Nanobody variants against UPF0235 protein EPO00_11490

The target is UPF0235 protein EPO00_11490 from Chloroflexota: MSRPDDRARIPVRVTPRAGRDGIDGVVDGHLRVRVAVAPIDGAANAAVERLIGEALGIPPSSVATIRGARSRSKVIVIIGISPATITARWPGLVV

The starting nanobody, numbered sequentially like the target, is: EVQLVESGGGVVQPGGSLRLSCAASGFTFDDILMVWYRQAAGIERELIASILNPDKIYYVDSVKGRFTISRDNSENTMYLQMNSLRAEDTGLYYCAAVDVLEFIRDPKPQDYWGQGTLVTVSS

Predicted structure:
Amino acid sequence: MSRPDDRARIPVRVTPRAGRDGIDGVVDGHLRVRVAVAPIDGAANAAVERLIGEALGIPPSSVATIRGARSRSKVIVIIGISPATITARWPGLVV
Amino acid sequence: EVQLVESGGGVVQPGGSLRLSCAASGFTFDDILMVWYRQAAGIERELIASILNPDKIYYVDSVKGRFTISRDNSENTMYLQMNSLRAEDTGLYYCAAVDVLEFIRDPKPQDYWGQGTLVTVSS
């Protein structure tokens, strides 16, 4: 079955306690995201979701951490965005 | 075995309402991203709504304000309440569970799909 064209699944690697929040680009097929907070459930996930939403111009409610909520290695699904749009925005990201 | 079974489809007049159900079994329903898709004849399957939890709900613009997605984790069931139905809502409605991890054969997560339930909106 071909992949849905209206959502994208991306791997994210989080660097916690990084001084300031930001997206560092793609390394080894993963989106590298820095957050200032510890990598615990609520605060780190919300920061990552907000940063991705801002980068794509979409509400954070459309960005969901579906795996790795307590881990620096997360899987995130972006709803309403095609995989091609993600690949164009972050070349080299495994989607 | 993972299974998703849709129900609640039928024939309804424009302006009418239907409630679709997606009953899940064979996996832990909690914390799984659940999605409704629809497919009209000759058109690619379209994501119309998704829910992870009450703070992570998405609707495509064409159904906002008319459709409401919800889930009942105690019943392992997702719902789609469809109000103010239009002819263009006619199609086969599928539910899907995104990125479900099954350890028995392969540790890689995969998506699971129901067979679909038909909604026909006609006068």
């Amino acid at each position: 079955m071909s992949r849905p064209d209206d959502r994208a699944r991306i791997p994210v690697r989080v660097t916690p306690r990084a001084g300031r929040d930001g997206i560092d680009g793609v390394v080894d097929g993963h989106l590298r995201v820095r957050v200032a907070v510890a990598p615990i459930d609520g605060a780190a996930n919300a920061a990552v979701e907000r940063l991705i939403g801002e980068a794509l111009g979409i509400p954070p409610s459309s960005v969901a951490t579906i795996r790795g909520a307590r881990s620096r290695s997360k899987v995130i699904v972006i709803i309403g965005i095609s995989p091609a749009t993600i690949t164009a925005r972050w070349p080299g990201l495994v989607v | 075995e993972v299974q998703l079974v849709e129900s609640g489809g039928g024939v309804v007049q424009p302006g009418g309402s239907l409630r679709l159900s997606c009953a899940a079994s064979g996996f832990t329903f909690d914390d799984i991203l659940m999605v409704w898709y629809r497919q009209a004849a000759g058109i690619e399957r379209e994501l119309i709504a998704s829910i992870l939890n009450p703070d992570k709900i998405y609707y495509v613009d064409s159904v906002k304000g008319r459709f409401t997605i919800s889930r009942d984790n105690s019943e392992n069931t997702m719902y789609l309440q469809m109000n103010s139905l239009r002819a263009e809502d006619t199609g086969l409605y599928y539910c899907a569970a995104v990125d479900v991890l099954e350890f028995i054969r392969d540790p890689k997560p995969q998506d699971y799909w129901g067979q679909g339930t038909l909604v026909t909106v006609s006068s």

Every structure and outcome here comes from computation rather than measurement.

Q: Step 1 makes V35Y and P109A in the starting nanobody, the first parent. Val35 has no steady contact, and Pro109 grazes target Arg9 and Arg67. Does the modelled complex tighten or loosen?

A: Neither; it is about the same, and the parent stays. In a shifted pose, Tyr35 hydrogen-bonds to target Arg7, which Ala109 grazes. Binder Tyr37 loses its own bond to that arginine, so gain and loss may cancel.

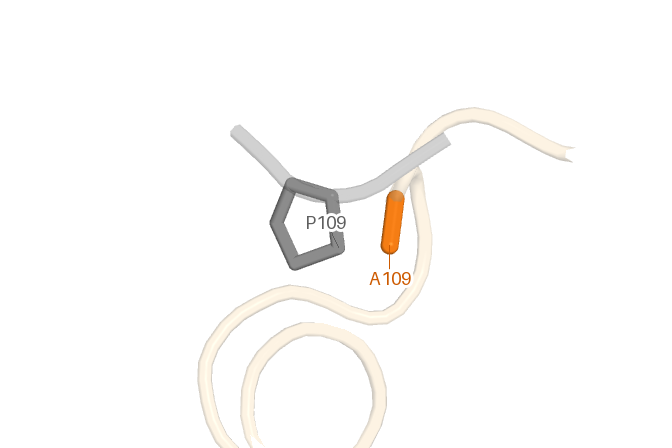
P109A, with the old binder overlaid on the new pose, has the old side chain gray and the new orange; target residues, blue elsewhere, are too distant to draw. These views use one predicted model apiece and draw its polar contacts as dashes; a bond that most other predictions lack is treated as absent in the text.

Q: Step 2 makes K56H and Y58K. Lys56 forms a salt bridge with target Glu49 and hydrogen-bonds to the target backbone at Pro60 and Val63. Tyr58 rests against target Ile79 and Gly80. Is the target predicted to be bound less tightly?

A: Yes, less tightly. In a different pose, Lys58 takes over the old lysine's partners, while His56 only brushes the target. Moving the charge probably fails to repay the lost tyrosine packing.

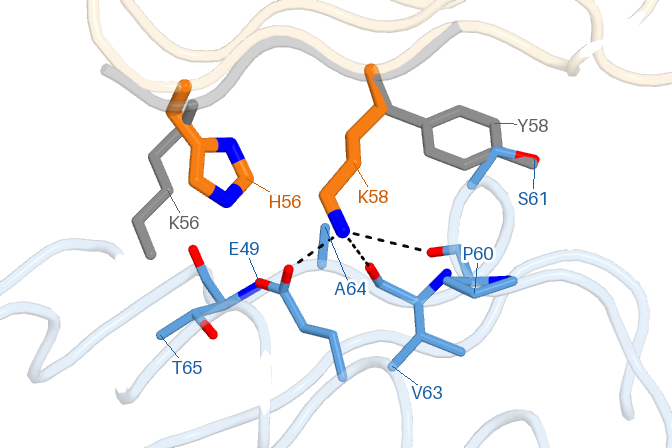
K56H and Y58K, with the old binder overlaid on the new pose, near target Glu49, Pro60 and Val63.

Q: Step 3 replaces the same residues through K56W and Y58K. Relative to the parent, is predicted binding tighter or looser?

A: Far looser, with no reliable pose. Tryptophan cannot form the salt bridge and may be too bulky here, though the tyrosine is also gone.

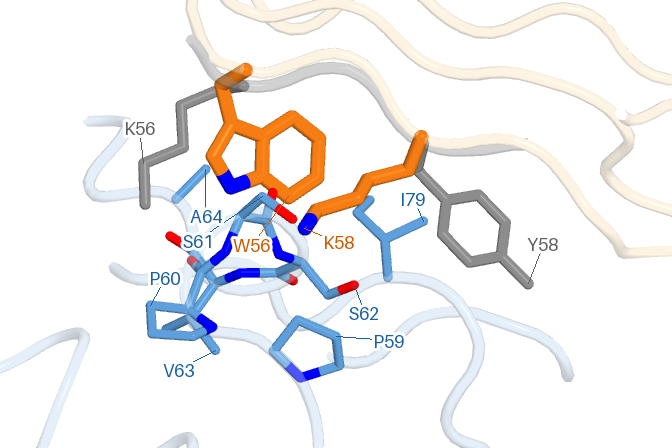
K56W and Y58K on the parent's pose, near target Pro60, Ser61 and Ile79.

Q: Step 4 makes D99W and D111Y. Asp99 forms salt bridges with target Arg9 and Arg67, as Asp111 does with target Arg7. Is the predicted verdict a help, a hindrance or neither?

A: A large hindrance. The model cannot place the binder reliably, plausibly because neutral rings leave these arginines without countercharges.

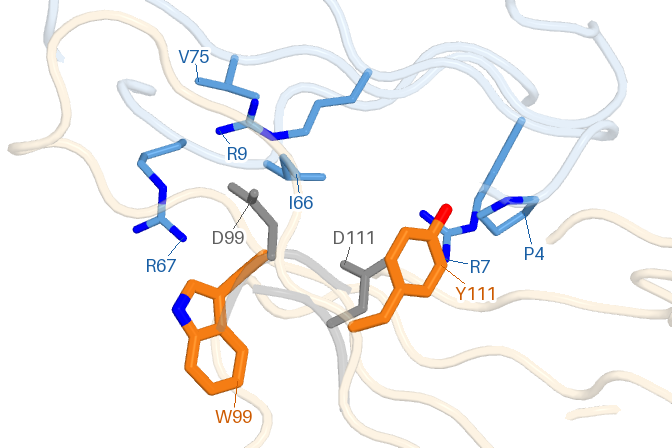
D99W and D111Y on the parent's pose, near target Arg7, Arg9 and Arg67.

Q: Step 5 makes L101N and D111N. Leu101 skims target Arg67, and Asp111 pairs with target Arg7. What binding outcome is expected?

A: Likely much impaired, with no dependable pose. Asparagine keeps aspartate's size without its charge, which suggests that the charge matters, although L101N may contribute.

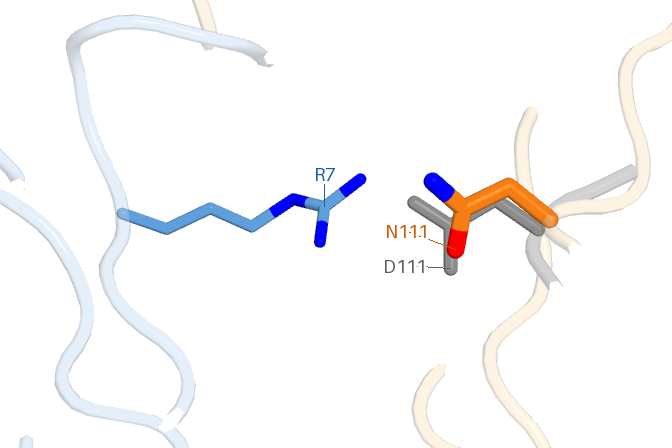
D111N on the parent's pose, near target Arg7.

Q: Step 6 makes S50K and L101M. Ser50 and Leu101 lightly touch target Ile79 and Arg67, respectively. Can I order this variant without expecting to lose binding?

A: No, predicted binding drops sharply, and the pose is uncertain. Methionine is a mild substitute for leucine, so crowding by the long lysine is a reasonable but unproven explanation.

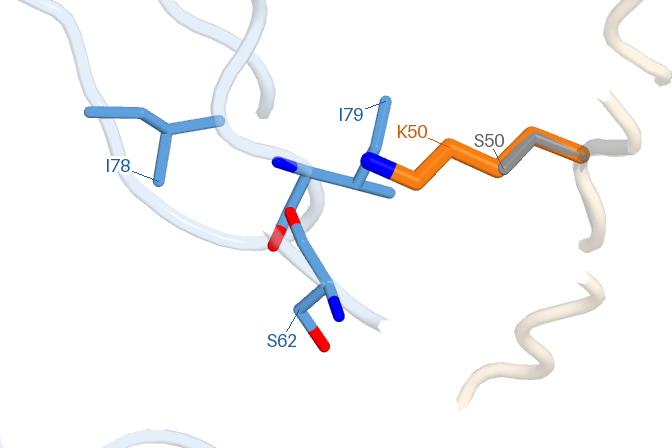
S50K on the parent's pose, near target Ser62 and Ile79.

Q: Step 7 makes L33G and S50Y. Leu33 lies against target Ile66 and Val77, and Ser50 skims target Ile79. Does the modelled complex tighten or loosen?

A: It loosens greatly, and no clear pose emerges. Glycine may leave a hydrophobic patch uncovered, and tyrosine may not fit where serine does.

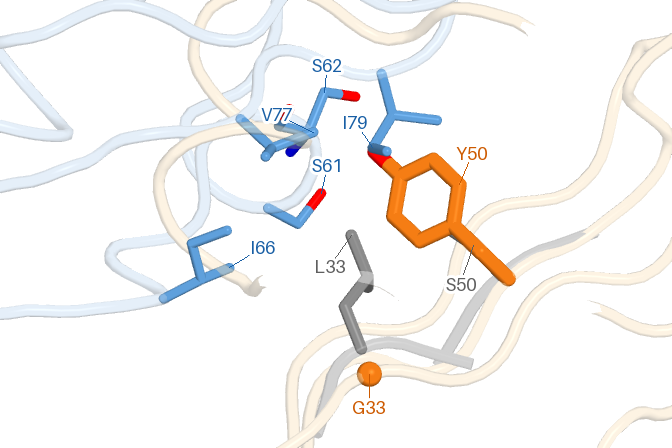
L33G and S50Y on the parent's pose, near target Ile66, Val77 and Ile79.

Q: Step 8 makes P109N and D111W. Pro109 brushes target Arg9 and Arg67, while Asp111 pairs with target Arg7. Is the target expected to be held less tightly?

A: Yes, far less tightly, with no trustworthy pose. The lost salt bridge is again a likely cause, though replacing proline could also alter the loop.

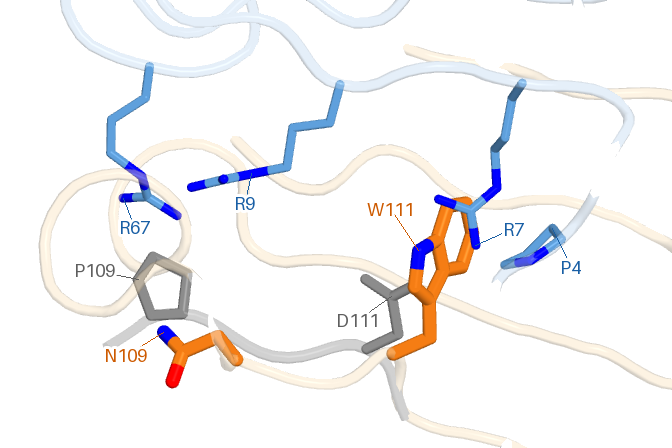
P109N and D111W on the parent's pose, near target Arg7, Arg9 and Arg67.

Q: Step 9 makes V35Y and K108R. Neither old residue contacts the target steadily. Is this variant a tighter or looser binder in the model?

A: Tighter, and it becomes the parent. The pose shifts, and Tyr35 both leans on and hydrogen-bonds to target Arg7, as binder Tyr37 again loses that bond. Arg108 lies against target Arg3 despite their like charges, and binder Lys56 gains packing against target Val63 and Ala64. The added packing may explain the gain, but V35Y brings no net benefit in step 1, so it cannot take sole credit.

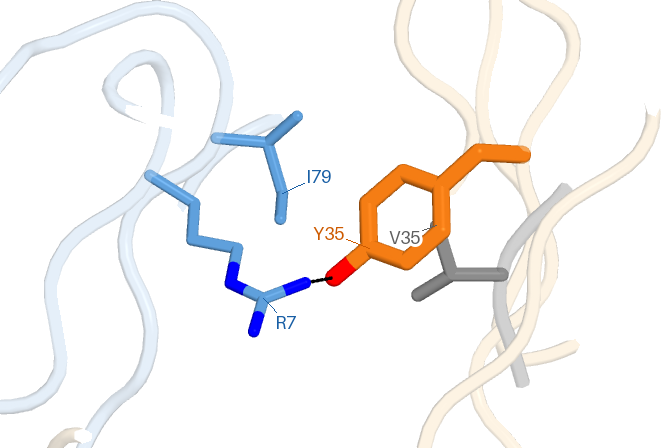
V35Y near target Arg7 and Ile79.

Q: Step 10 makes I57L and Y58T. The backbone of Ile57 hydrogen-bonds to target Ser61, and Tyr58 covers target Ile79 and Gly80. Do these changes help or hinder predicted binding?

A: They hinder it. Leu57 merely grazes target Ser61, and Thr58 meets target Ser62 and Ile79. The smaller threonine probably cannot make up for the lost ring and backbone bond.

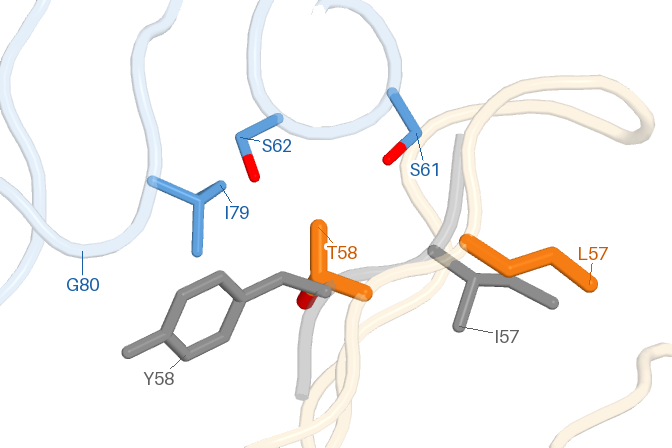
I57L and Y58T near target Ser61, Ser62 and Ile79.

Q: Step 11 makes Y35F and R105S. Tyr35 packs against and hydrogen-bonds to target Arg7, while Arg105 skims target Arg9. What is the expected effect on binding?

A: Likely improved, and both changes carry forward. Phe35 keeps the packing, binder Tyr37 regains its bond to target Arg7, and Ser105 still skims target Arg9. The deleted hydroxyl may compete with Tyr37, and removing a positive charge may ease repulsion.

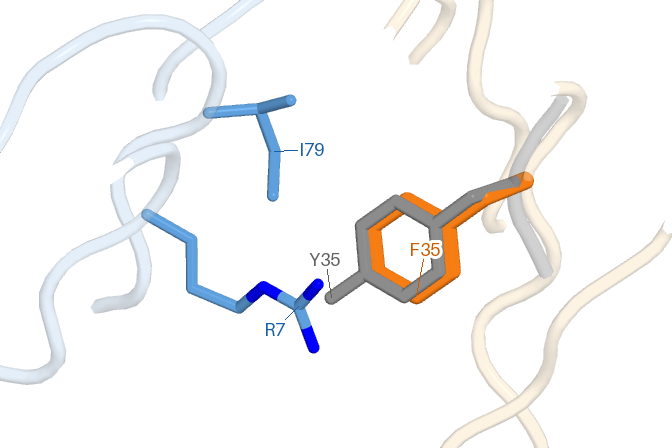
Y35F near target Arg7 and Ile79.

Q: Step 12 makes D31N and P109Q. Neither old residue has a steady target contact in this parent. Can I order this variant without expecting to lose binding?

A: Yes, binding is predicted to improve, and this becomes the parent. Asn31 has no steady contact and Gln109 only brushes target Pro4, which explains little. The effect may be indirect: binder Leu33 and Val100 gain packing against target Ile79 and Val77, respectively, and binder Ile57 gains a backbone-to-backbone bond with target Ser61, although some CDR3 contacts disappear.

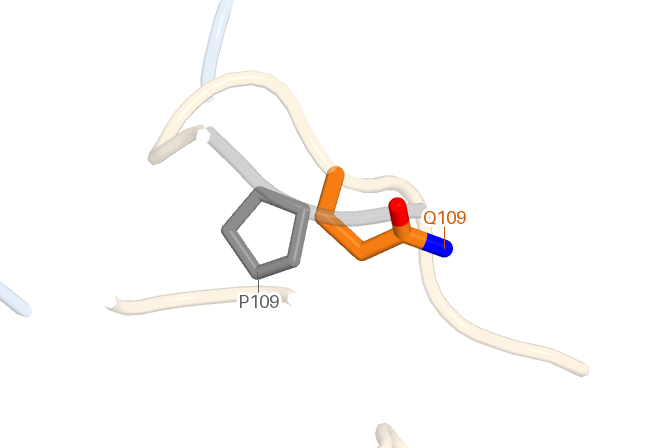
P109Q, with no target residue near enough to draw.

Q: Step 13 makes V98Y and V100F. Val98 grazes target Arg7, and Val100 sits against target Ile66 and Val77. Does the computed complex tighten or loosen?

A: It loosens greatly. The pose shifts, Tyr98 takes over that hydrophobic patch, and the backbone of Phe100 bonds to target Arg67. Binder Ile57 loses its bonds to target Ser61, suggesting that the larger rings push CDR2 out of register.

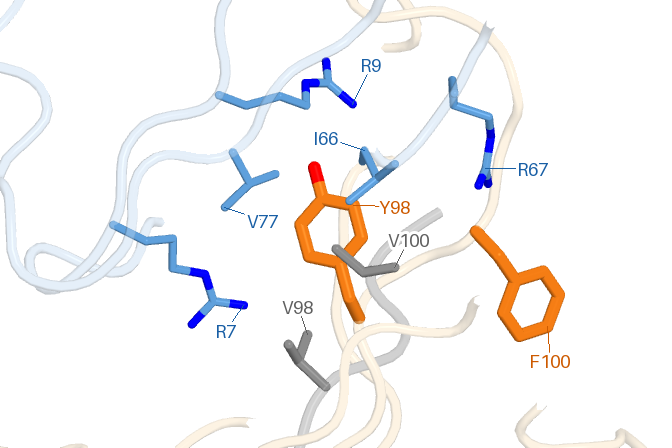
V98Y and V100F near target Ile66, Arg67 and Val77.

Q: Step 14 makes S50K and I104V. Ser50 skims target Ile79. Ile104 bonds through its backbone to target Arg9 and nestles against target Arg9, Ile66, Arg67 and Val75. Is the target predicted to be bound less tightly?

A: Yes, far less tightly. Lys50 hydrogen-bonds to target Ser62 and meets target Ile79, but binder Tyr37 and Leu47 lose contacts with target Asp6. Val104 keeps the backbone bond but loses packing against the arginines. Either change could be responsible, and step 6 also casts suspicion on the lysine.

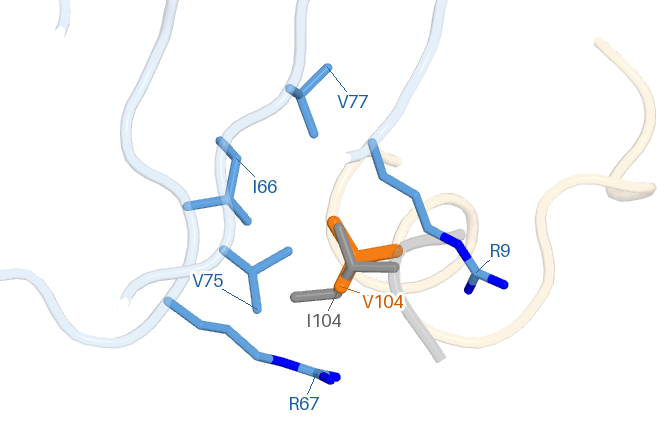
I104V near target Arg9, Ile66 and Val75.

Q: Step 15 makes P107D and D111E. Pro107 rests against target Arg3 and Arg9, and Asp111 pairs with target Arg7. Relative to the parent, is modelled binding tighter or looser?

A: Far looser, even though Asp107 forms a salt bridge with target Arg3 and Glu111 keeps the one with target Arg7. Packing is both gained and lost elsewhere, so the contacts do not clearly explain the drop. Loop shape may depend on the rigid proline or the shorter acid.

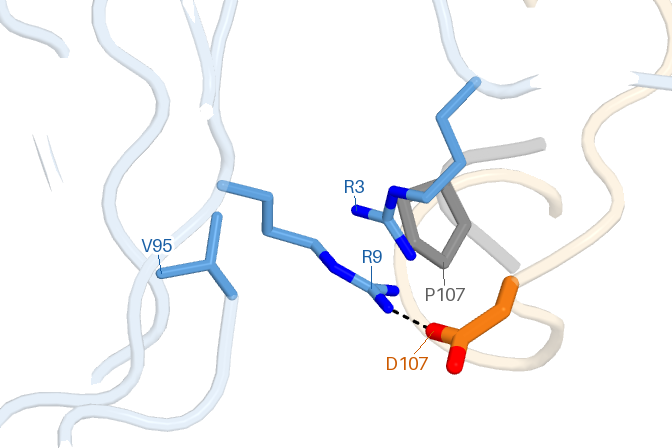
P107D near target Arg3, Arg9 and Val95.

Q: Step 16 makes K56T and D111Y. Lys56 engages target Glu49 and the nearby backbone, while Asp111 pairs with target Arg7. Is the predicted verdict a help, a hindrance or neither?

A: A large hindrance, leaving no reliable pose. Neither replacement can form a salt bridge, so both CDR2 and CDR3 probably lose an anchor.

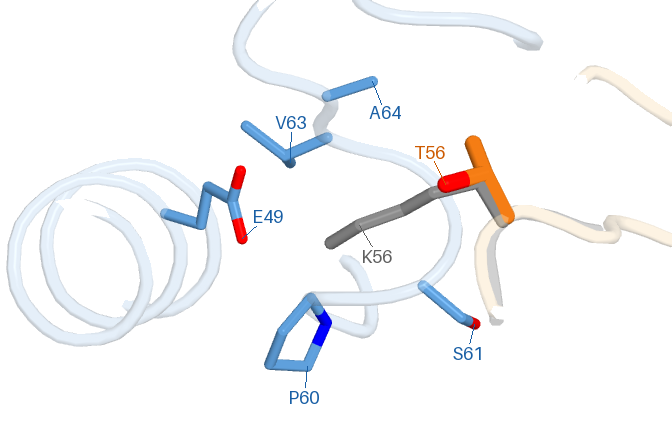
K56T on the parent's pose, near target Glu49, Pro60 and Val63.

The best design comes from step 12 and is predicted to bind far better than the start. It carries D31N, V35F, R105S, K108R and P109Q: EVQLVESGGGVVQPGGSLRLSCAASGFTFDNILMFWYRQAAGIERELIASILNPDKIYYVDSVKGRFTISRDNSENTMYLQMNSLRAEDTGLYYCAAVDVLEFISDPRQQDYWGQGTLVTVSS

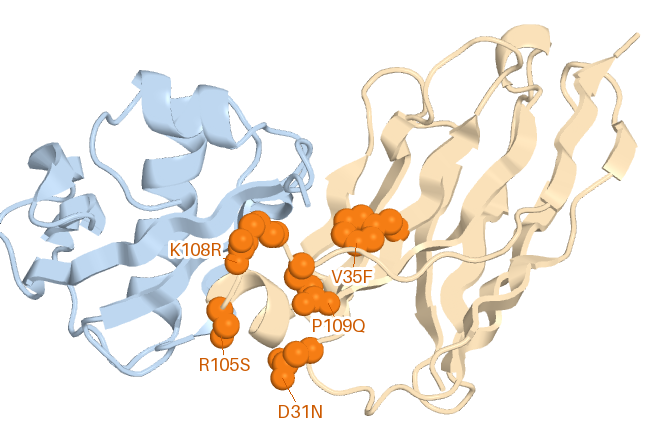
The final complex, with the target pale blue, the binder pale orange and side chains that differ from the start as orange spheres.

The predictions favor a binder that matches this target's charges, with lysine at 56 for target Glu49 and the neighbouring backbone, and aspartate at 111 for target Arg7. Around that arginine, they favor binder Phe35 for packing and Tyr37 for hydrogen bonding. The target's hydrophobic Ile66, Val75, Val77 and Ile79 suit binder Leu33, Tyr58, Val100, Phe103 and Ile104, while binder Ile57 bonds through its backbone to target Ser61 and binder Pro107 rests on target Arg3 and Arg9.

The predictions disfavor replacing the charged anchors, enlarging binder Ser50, putting rings at both 98 and 100, or trimming side chains that cover the hydrophobic surface. Because every step pairs its changes, these preferences for single positions remain inferences.